Side-chain swaps in a minibinder against UDP-2,3-diacylglucosamine hydrolase

The target was UDP-2,3-diacylglucosamine hydrolase from Gammaproteobacteria.

Target sequence: MITHFISDLHLSDEQPQLLRLFTHYLEQYAPRADRLYILGDLFEVWIGDDYQPQWLMPFTHQLNNLAEQGTSLYFCHGNRDFLLGNNYAKQANLKLLPEYSTIDLFGQSVLLCHGDTLCTDDTAYQDFRQQVRSEQWQQEFLSLPVEQRLAIVNNYRQQSKQATAEKSQEIMDVNADEVSHTFQHNDVEVMIHGHTHRPAIHRTEKDNTSLQRIVLSDWRDYGQYLEADSGIISSFHFDTKSRWDDPDIPSFSISD

Starting binder sequence: SDEEIDEEILRRLKIAAMALNPNFDKVVEIFRNEGVDAVLEYAKKESPPMYDVFKKIVESVRR

Predicted complex (target, then binder):
Amino acid sequence: MITHFISDLHLSDEQPQLLRLFTHYLEQYAPRADRLYILGDLFEVWIGDDYQPQWLMPFTHQLNNLAEQGTSLYFCHGNRDFLLGNNYAKQANLKLLPEYSTIDLFGQSVLLCHGDTLCTDDTAYQDFRQQVRSEQWQQEFLSLPVEQRLAIVNNYRQQSKQATAEKSQEIMDVNADEVSHTFQHNDVEVMIHGHTHRPAIHRTEKDNTSLQRIVLSDWRDYGQYLEADSGIISSFHFDTKSRWDDPDIPSFSISD
Amino acid sequence: SDEEIDEEILRRLKIAAMALNPNFDKVVEIFRNEGVDAVLEYAKKESPPMYDVFKKIVESVRR
Repeated sequence: MITHFISDLHLSDEQPQLLRLFTHYLEQYAPRADRLYILGDLFEVWIGDDYQPQWLMPFTHQLNNLAEQGTSLYFCHGNRDFLLGNNYAKQANLKLLPEYSTIDLFGQSVLLCHGDTLCTDDTAYQDFRQQVRSEQWQQEFLSLPVEQRLAIVNNYRQQSKQATAEKSQEIMDVNADEVSHTFQHNDVEVMIHGHTHRPAIHRTEKDNTSLQRIVLSDWRDYGQYLEADSGIISSFHFDTKSRWDDPDIPSFSISD
Repeated sequence: SDEEIDEEILRRLKIAAMALNPNFDKVVEIFRNEGVDAVLEYAKKESPPMYDVFKKIVESVRR
């Protein structure tokens, strides 16, 4: 069984290189996998399943075709695309995951999430998340005309980009205590997430147990995917011409 | 009616404020005590991008 993990593509029509990278991934690499887990922020913005711009249609068809050809597709909501609903998921043949999911990789229990819930030091974001993840807010927001939904979301994107750029700061990293609690609460020794745009493997030893946290990369001038095959986790970068080993995430055996 | 228009404006401004402003209760309070023009002035001072969103909402409903 071969499993792929991607996250934080932030697809939009403003970034056509990212669209070309995703097309290339879906054609050249994704068909190898039996399972593909998309750990959030596939799209830069999602305002409801009733707004599907023309640039999206080819990807919806490619995703559905990939699933019909034998690759099971799973999607976990990110902070940009949390409004992606059941109607679109059905069209694209995506199985929607809860906030935290545990899967088996070669006998190892692995926790999956987007990663934004681990950033508890970002109290402003956590307050925002609580509000917009509420069923009441989402129902009311989705009742607005599409043009008004676009205006709200575009303003939020602008505010977020300006705050990051002005402080010379990246996306706030995870809180170490929250990470530790999350491993313990879910009784897992391996976690894969995205969100922070800080690709790495983090290893912590506790009571003769090795805890591993694998952080997926955002997509940039190149794409990134994690491949689990025969007990080995490998990370690859690629562009439309070549694929190479990820310098931030060396290959490793999942079972120590 | 004007009351129905004001209630629809308030509903939409609350939704937008919940996403854009941590003090969204302030928006509701200003609207109820001072009306929509006061909310627009508050938004303009607080955040010009938020004002642009609020103004579009008000204009859309009043159309």

All structures and binding effects here came from computation, not from measurement.

1. The first design changed the binder's Ala19 to Glu, Met50 to Gly and Val53 to Ile. The starting baseline had no reliable placement on the target, so the old residues had no assignable contacts. Predicted affinity fell, and the swaps were dropped. This design could not be placed either, leaving the decline unexplained.

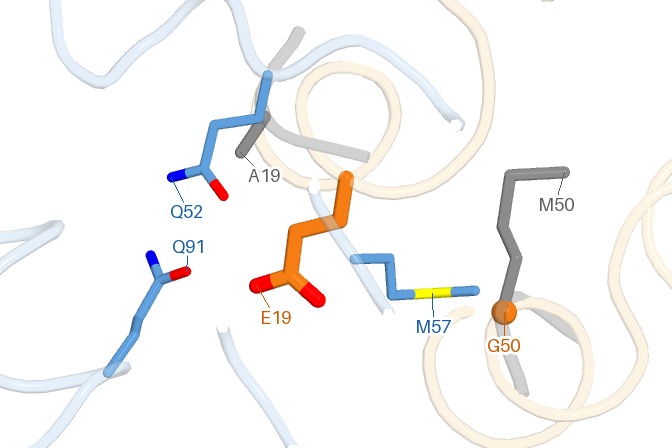
Ala19 to Glu and Met50 to Gly near target Gln52, Met57 and Gln91, with the old binder laid onto the new pose (old side chains gray, new orange, target residues blue). Here and below, any dashes link polar atoms that lie close in one sampled model; some don't hold up in repeat predictions, and the text doesn't count them.

2. The starting binder, its contacts still undefined, next received Ile15 to Val and Met50 to Gln. It was predicted to bind far more tightly and became the baseline. Val15, in helix 1, nestled against target Trp137, Glu140 and Phe141 and made a backbone hydrogen bond to Trp137, while Gln50, in helix 4, only grazed target Asn155. The smaller valine may have fitted that largely aromatic patch better, though neither swap was tested alone.

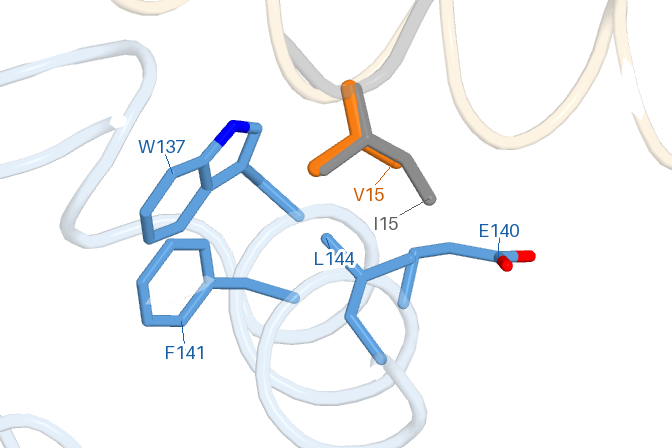
Ile15 to Val, with target Trp137, Glu140, Phe141 and Leu144.

3. Pro49 to Gly altered a helix 4 residue that made a backbone hydrogen bond to target Asn155. Predicted affinity rose, and Gly49 was carried forward. The same bond remained, so the contacts did not explain the gain. Removing proline's rigid ring perhaps let the backbone settle more easily.

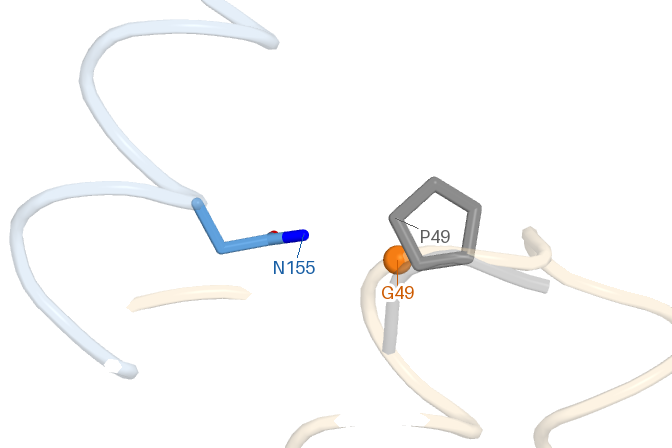
Pro49 to Gly, with target Asn155.

4. Val53 to Phe and Ile57 to Leu both lay in helix 4, where Val53 rested on target Ala151 and Asn155, and Ile57 on target Gln148. The pair was expected to reduce affinity greatly and was discarded. The binder no longer had a dependable pose. A bulky ring or altered branching could have spoiled the fit between helices.

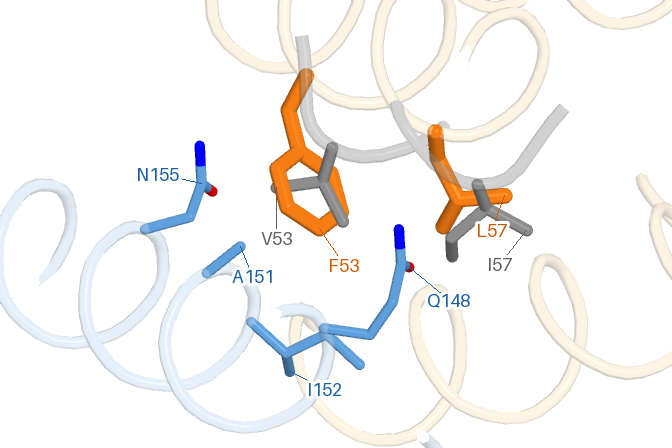
Val53 to Phe and Ile57 to Leu, with target Gln148, Ala151, Ile152 and Asn155.

5. This design combined Val15 to Ile, Gly49 to His and Lys56 to His. On the target, Val15 occupied the Trp137 patch, Gly49 bonded to Asn155 and Lys56 brushed Ala151. Predicted affinity fell steeply, and the baseline stood. No convincing complex emerged, as in the earlier designs carrying Ile15. Its extra carbon was therefore a suspect, but either histidine could have contributed.

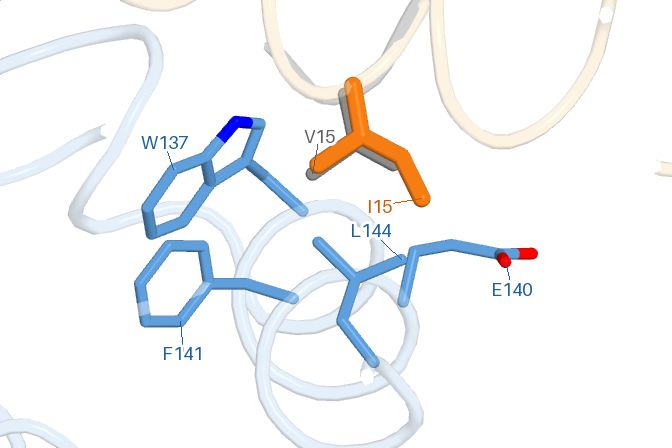
Val15 to Ile, with target Trp137, Glu140, Phe141 and Leu144.

6. Met18 to Glu replaced a helix 1 side chain lying against target Trp137. The design was predicted to bind much more weakly and was set aside. Glu18 still met Trp137 and added packing and a hydrogen bond with target Gln131. That bond probably could not repay the cost of putting a charge where greasy methionine had covered the ring.

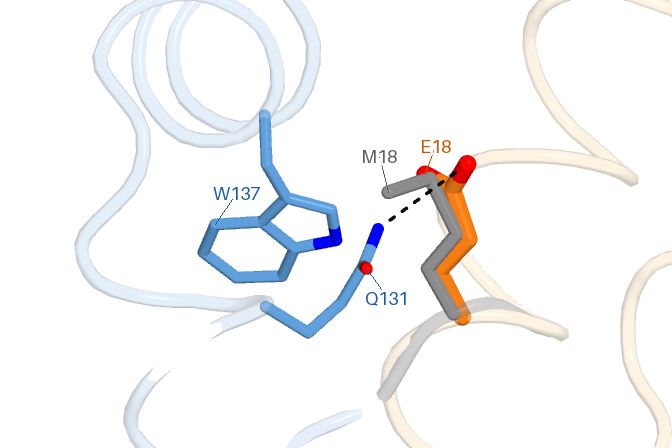
Met18 to Glu, with target Gln131 and Trp137.

7. Ala19 to Arg, Lys45 to Glu and Lys56 to Glu were made together. Ala19 lightly touched target Phe128, Trp137, Ile152 and Tyr156, Lys45 in helix 3 had no lasting target contact, and Lys56 skimmed target Ala151. By the model, the design was far less likely to bind, and it was dropped. Its placement was uncertain. Arginine may have been too large and polar for that hydrophobic recess, although the two charge reversals may also have mattered.

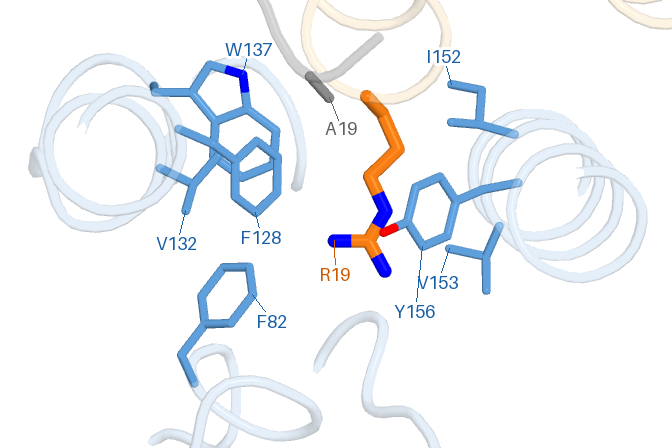
Ala19 to Arg, with target Phe82, Phe128, Val132, Trp137, Ile152, Val153 and Tyr156.

8. Met18 to Phe and Gly49 to Glu changed the residues that met target Trp137 and Asn155, respectively. Predicted affinity fell sharply, so neither swap was kept. No trustworthy pose remained. A stiff ring at position 18 or a charged side chain at 49 might have obstructed close approach.

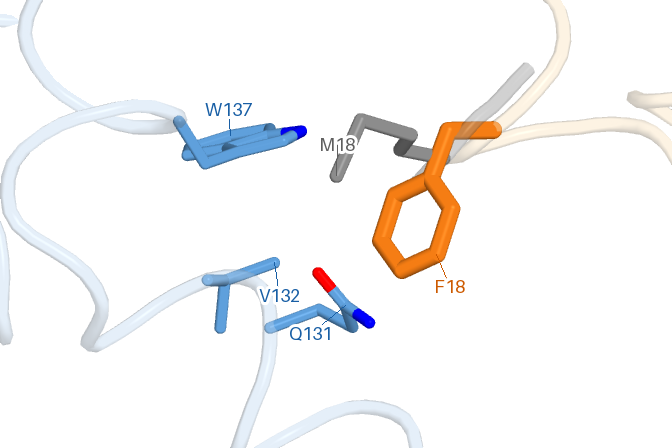
Met18 to Phe, with target Gln131, Val132 and Trp137.

9. Met18 to Tyr changed the same neighbour of target Trp137, this time alone. The swap was expected to reduce affinity substantially, and Met18 stayed. Tyr18 still leaned on Trp137, so no lost contact accounted for the result. Taken with the glutamate and phenylalanine designs, it suggested that the site preferred a side chain both nonpolar and flexible.

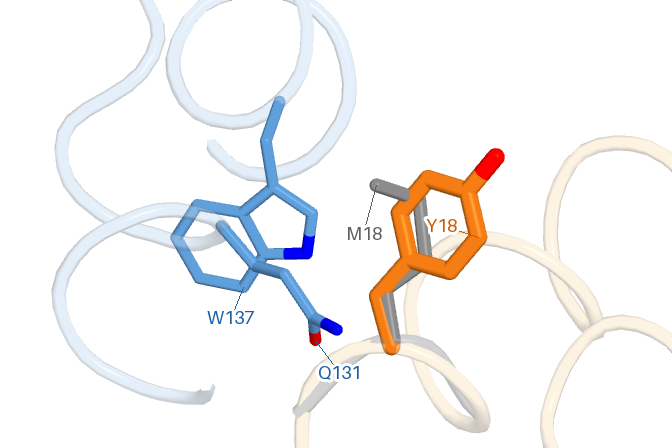
Met18 to Tyr, with target Gln131 and Trp137.

10. Val15 to Leu was paired with Ile57 to Val. Val15 sat against target Trp137, Glu140 and Phe141, and Ile57 against target Gln148. The design was predicted to bind far more weakly, leaving the baseline unchanged. It could not be positioned with confidence. Both swaps preserved hydrophobic character, so size and shape probably mattered at one or both sites.

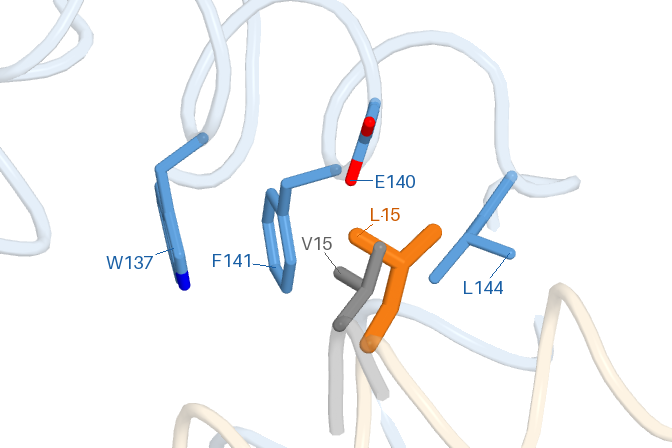
Val15 to Leu, with target Trp137, Glu140, Phe141 and Leu144.

11. Val15 to Arg and Ala16 to Glu altered adjacent helix 1 residues that contacted the target's Trp137 patch and Ile152, respectively. Predicted affinity fell a long way, and both were rejected. The model found no clear binding arrangement. Long, charged side chains likely suited these close nonpolar contacts poorly, though their separate effects were unknown.

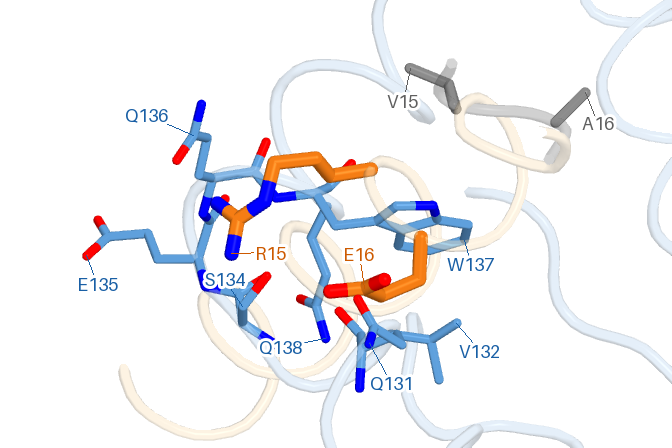
Val15 to Arg and Ala16 to Glu, laid onto the earlier design's pose, with target Gln131, Val132, Ser134, Glu135, Gln136, Trp137 and Gln138.

12. Ile57 to Asn replaced a helix 4 residue packed against target Gln148. The model made binding much less likely, and Ile57 was retained. The pose became unreliable. Although asparagine can hydrogen bond to glutamine, isoleucine's particular nonpolar shape was probably more useful, either against the target or within the binder's own fold.

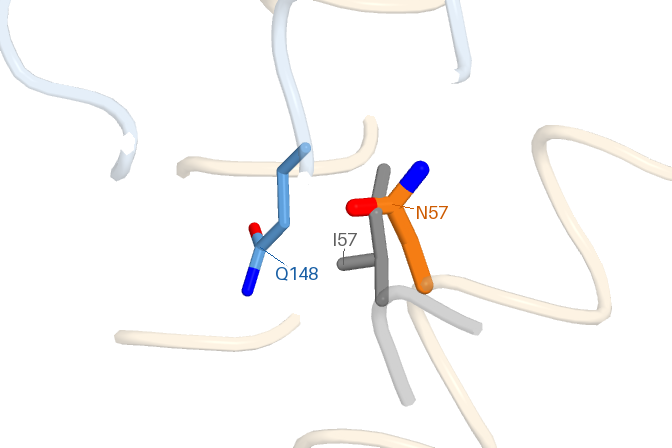
Ile57 to Asn, with target Gln148.

13. Arg12 to Asp came with Phe24 to Gln. Arg12, in helix 1, lay along target loop residues Leu144 and Pro145 and hydrogen bonded to Gln148, while Phe24, in helix 2, met target Gln131. Together the swaps were expected to reduce affinity severely and were not kept. No credible pose was left. Short, acidic aspartate seemed unlikely to match arginine's reach, but losing the aromatic ring could also have hurt.

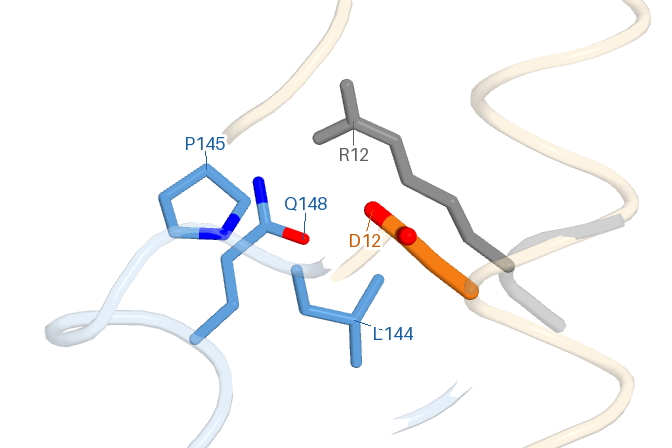
Arg12 to Asp, with target Leu144, Pro145 and Gln148.

14. Gln50 to His changed a residue in only glancing contact with target Asn155 and Gln159. Predicted affinity fell heavily, and the baseline held. His50 gained a hydrogen bond to Gln159, but the backbone hydrogen bond between binder Leu20 and Gln159 disappeared. Histidine may have drawn that glutamine away from a more valuable partner.

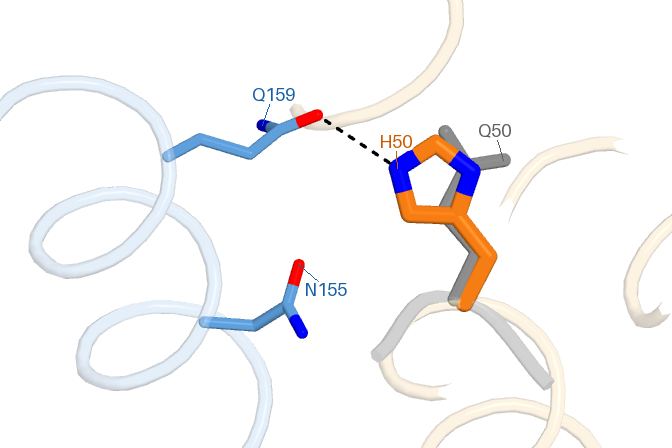
Gln50 to His, with target Asn155 and Gln159.

15. Phe24 to Trp enlarged the helix 2 ring resting on target Gln131. The design was predicted to bind more tightly and became the baseline. Trp24 preserved the packing and added a hydrogen bond to Gln131. The likely advantage was tryptophan's ring NH, a donor that phenylalanine lacks.

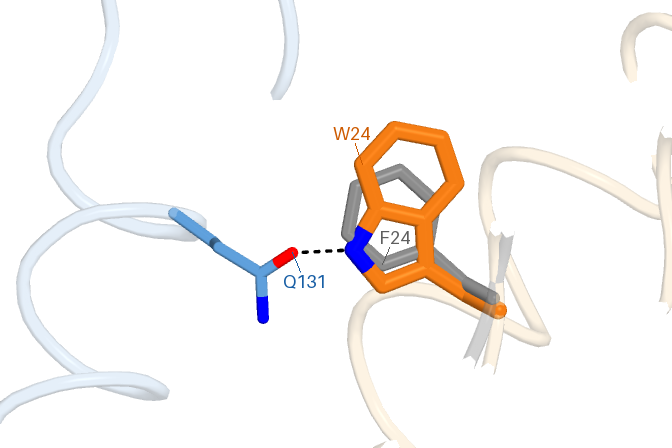
Phe24 to Trp, with target Gln131.

16. Glu7 to Ala, Val36 to Ala and Lys56 to Leu were combined. Glu7 in helix 1 and Val36 in helix 3 had no persistent target contacts, and Lys56 in this baseline just reached target Gln148. The set was expected to enhance affinity, and all three swaps were kept. Neither alanine engaged the target, whereas Leu56 packed against target Glu147 and Gln148. Leucine plausibly covered the nonpolar stems of those side chains, but its contribution was not isolated.

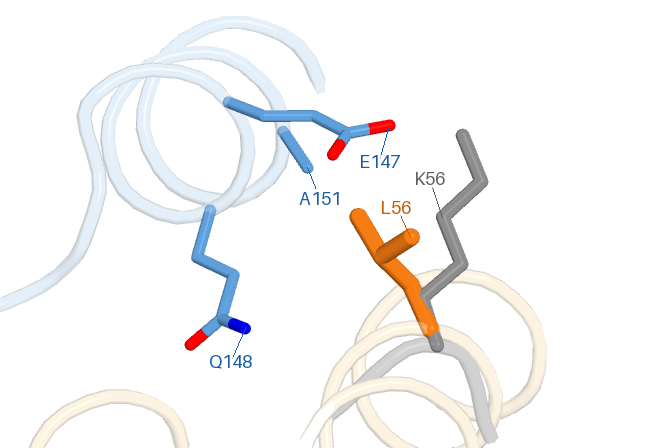
Lys56 to Leu, with target Glu147, Gln148 and Ala151.

17. Ala16 to Met and Gly49 to Asn changed the residues touching target Ile152 and Asn155, respectively. The design was predicted to bind much more weakly and was dropped. Both local contacts survived, but binder Arg11 lost its packing against target Glu140, and binder Val15 and Leu20 lost their backbone hydrogen bonds to target Trp137 and Gln159. Added bulk at either site may have shifted helix 1.

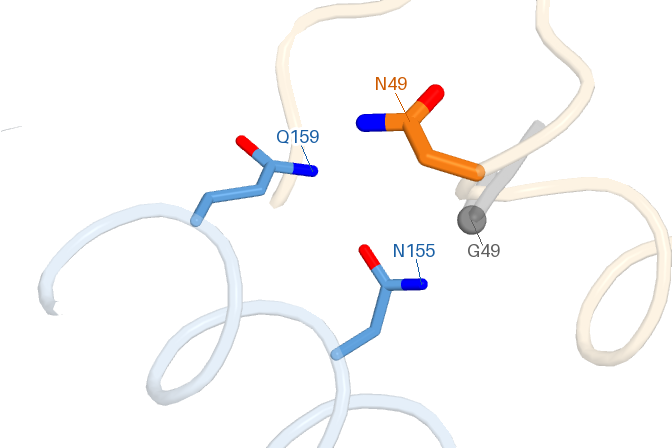
Gly49 to Asn, with target Asn155 and Gln159.

Design 16 was the best overall, with a confidently modelled interface and predicted affinity far above the start. It carried Glu7 to Ala, Ile15 to Val, Phe24 to Trp, Val36 to Ala, Pro49 to Gly, Met50 to Gln and Lys56 to Leu.

Final binder sequence: SDEEIDAEILRRLKVAAMALNPNWDKVVEIFRNEGADAVLEYAKKESPGQYDVFKLIVESVRR

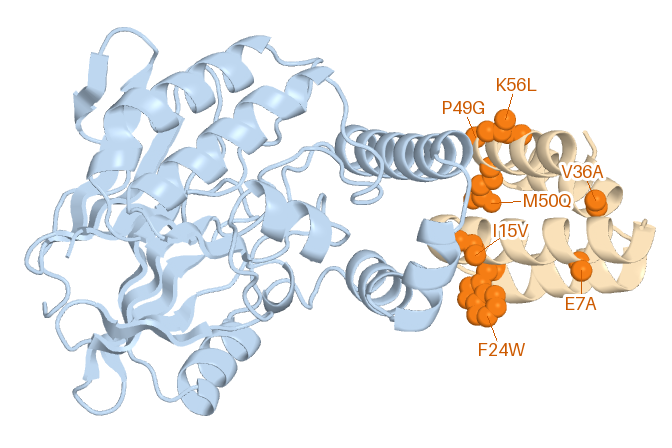
The final complex, with the target pale blue, the binder pale orange and side chains that differ from the start as orange spheres.

The predictions favored an interface carried by binder helices 1 and 4. In helix 1, Arg11 formed a salt bridge with target Glu140 and a hydrogen bond to Ser143, while Arg12 reached target Leu144, Pro145 and Gln148. Compact Val15 and flexible Met18 covered target Trp137, and small Ala16 met target Ile152. Nonpolar Leu20 lay against target Ile152, Asn155 and Tyr156, with a backbone hydrogen bond to Gln159.

In helix 4, the favored arrangement put Gly49 beside target Asn155, aliphatic Val53, Leu56 and Ile57 along the target helix from Glu147 to Asn155, and Ser60 in a hydrogen bond with target Gln148. Tryptophan was preferred at binder position 24, although its contact with target Gln131 was not among the final design's main ones.

The predictions argued against glutamate or aromatic rings at binder position 18, histidine at 50 and asparagine at 57. Less certainly, since the evidence came from combined swaps, they disfavored aspartate at 12 and larger or charged residues at 15, 16, 19, 49 and 53. They favored a new hydrogen bond where it left the existing nonpolar packing and backbone bonds intact.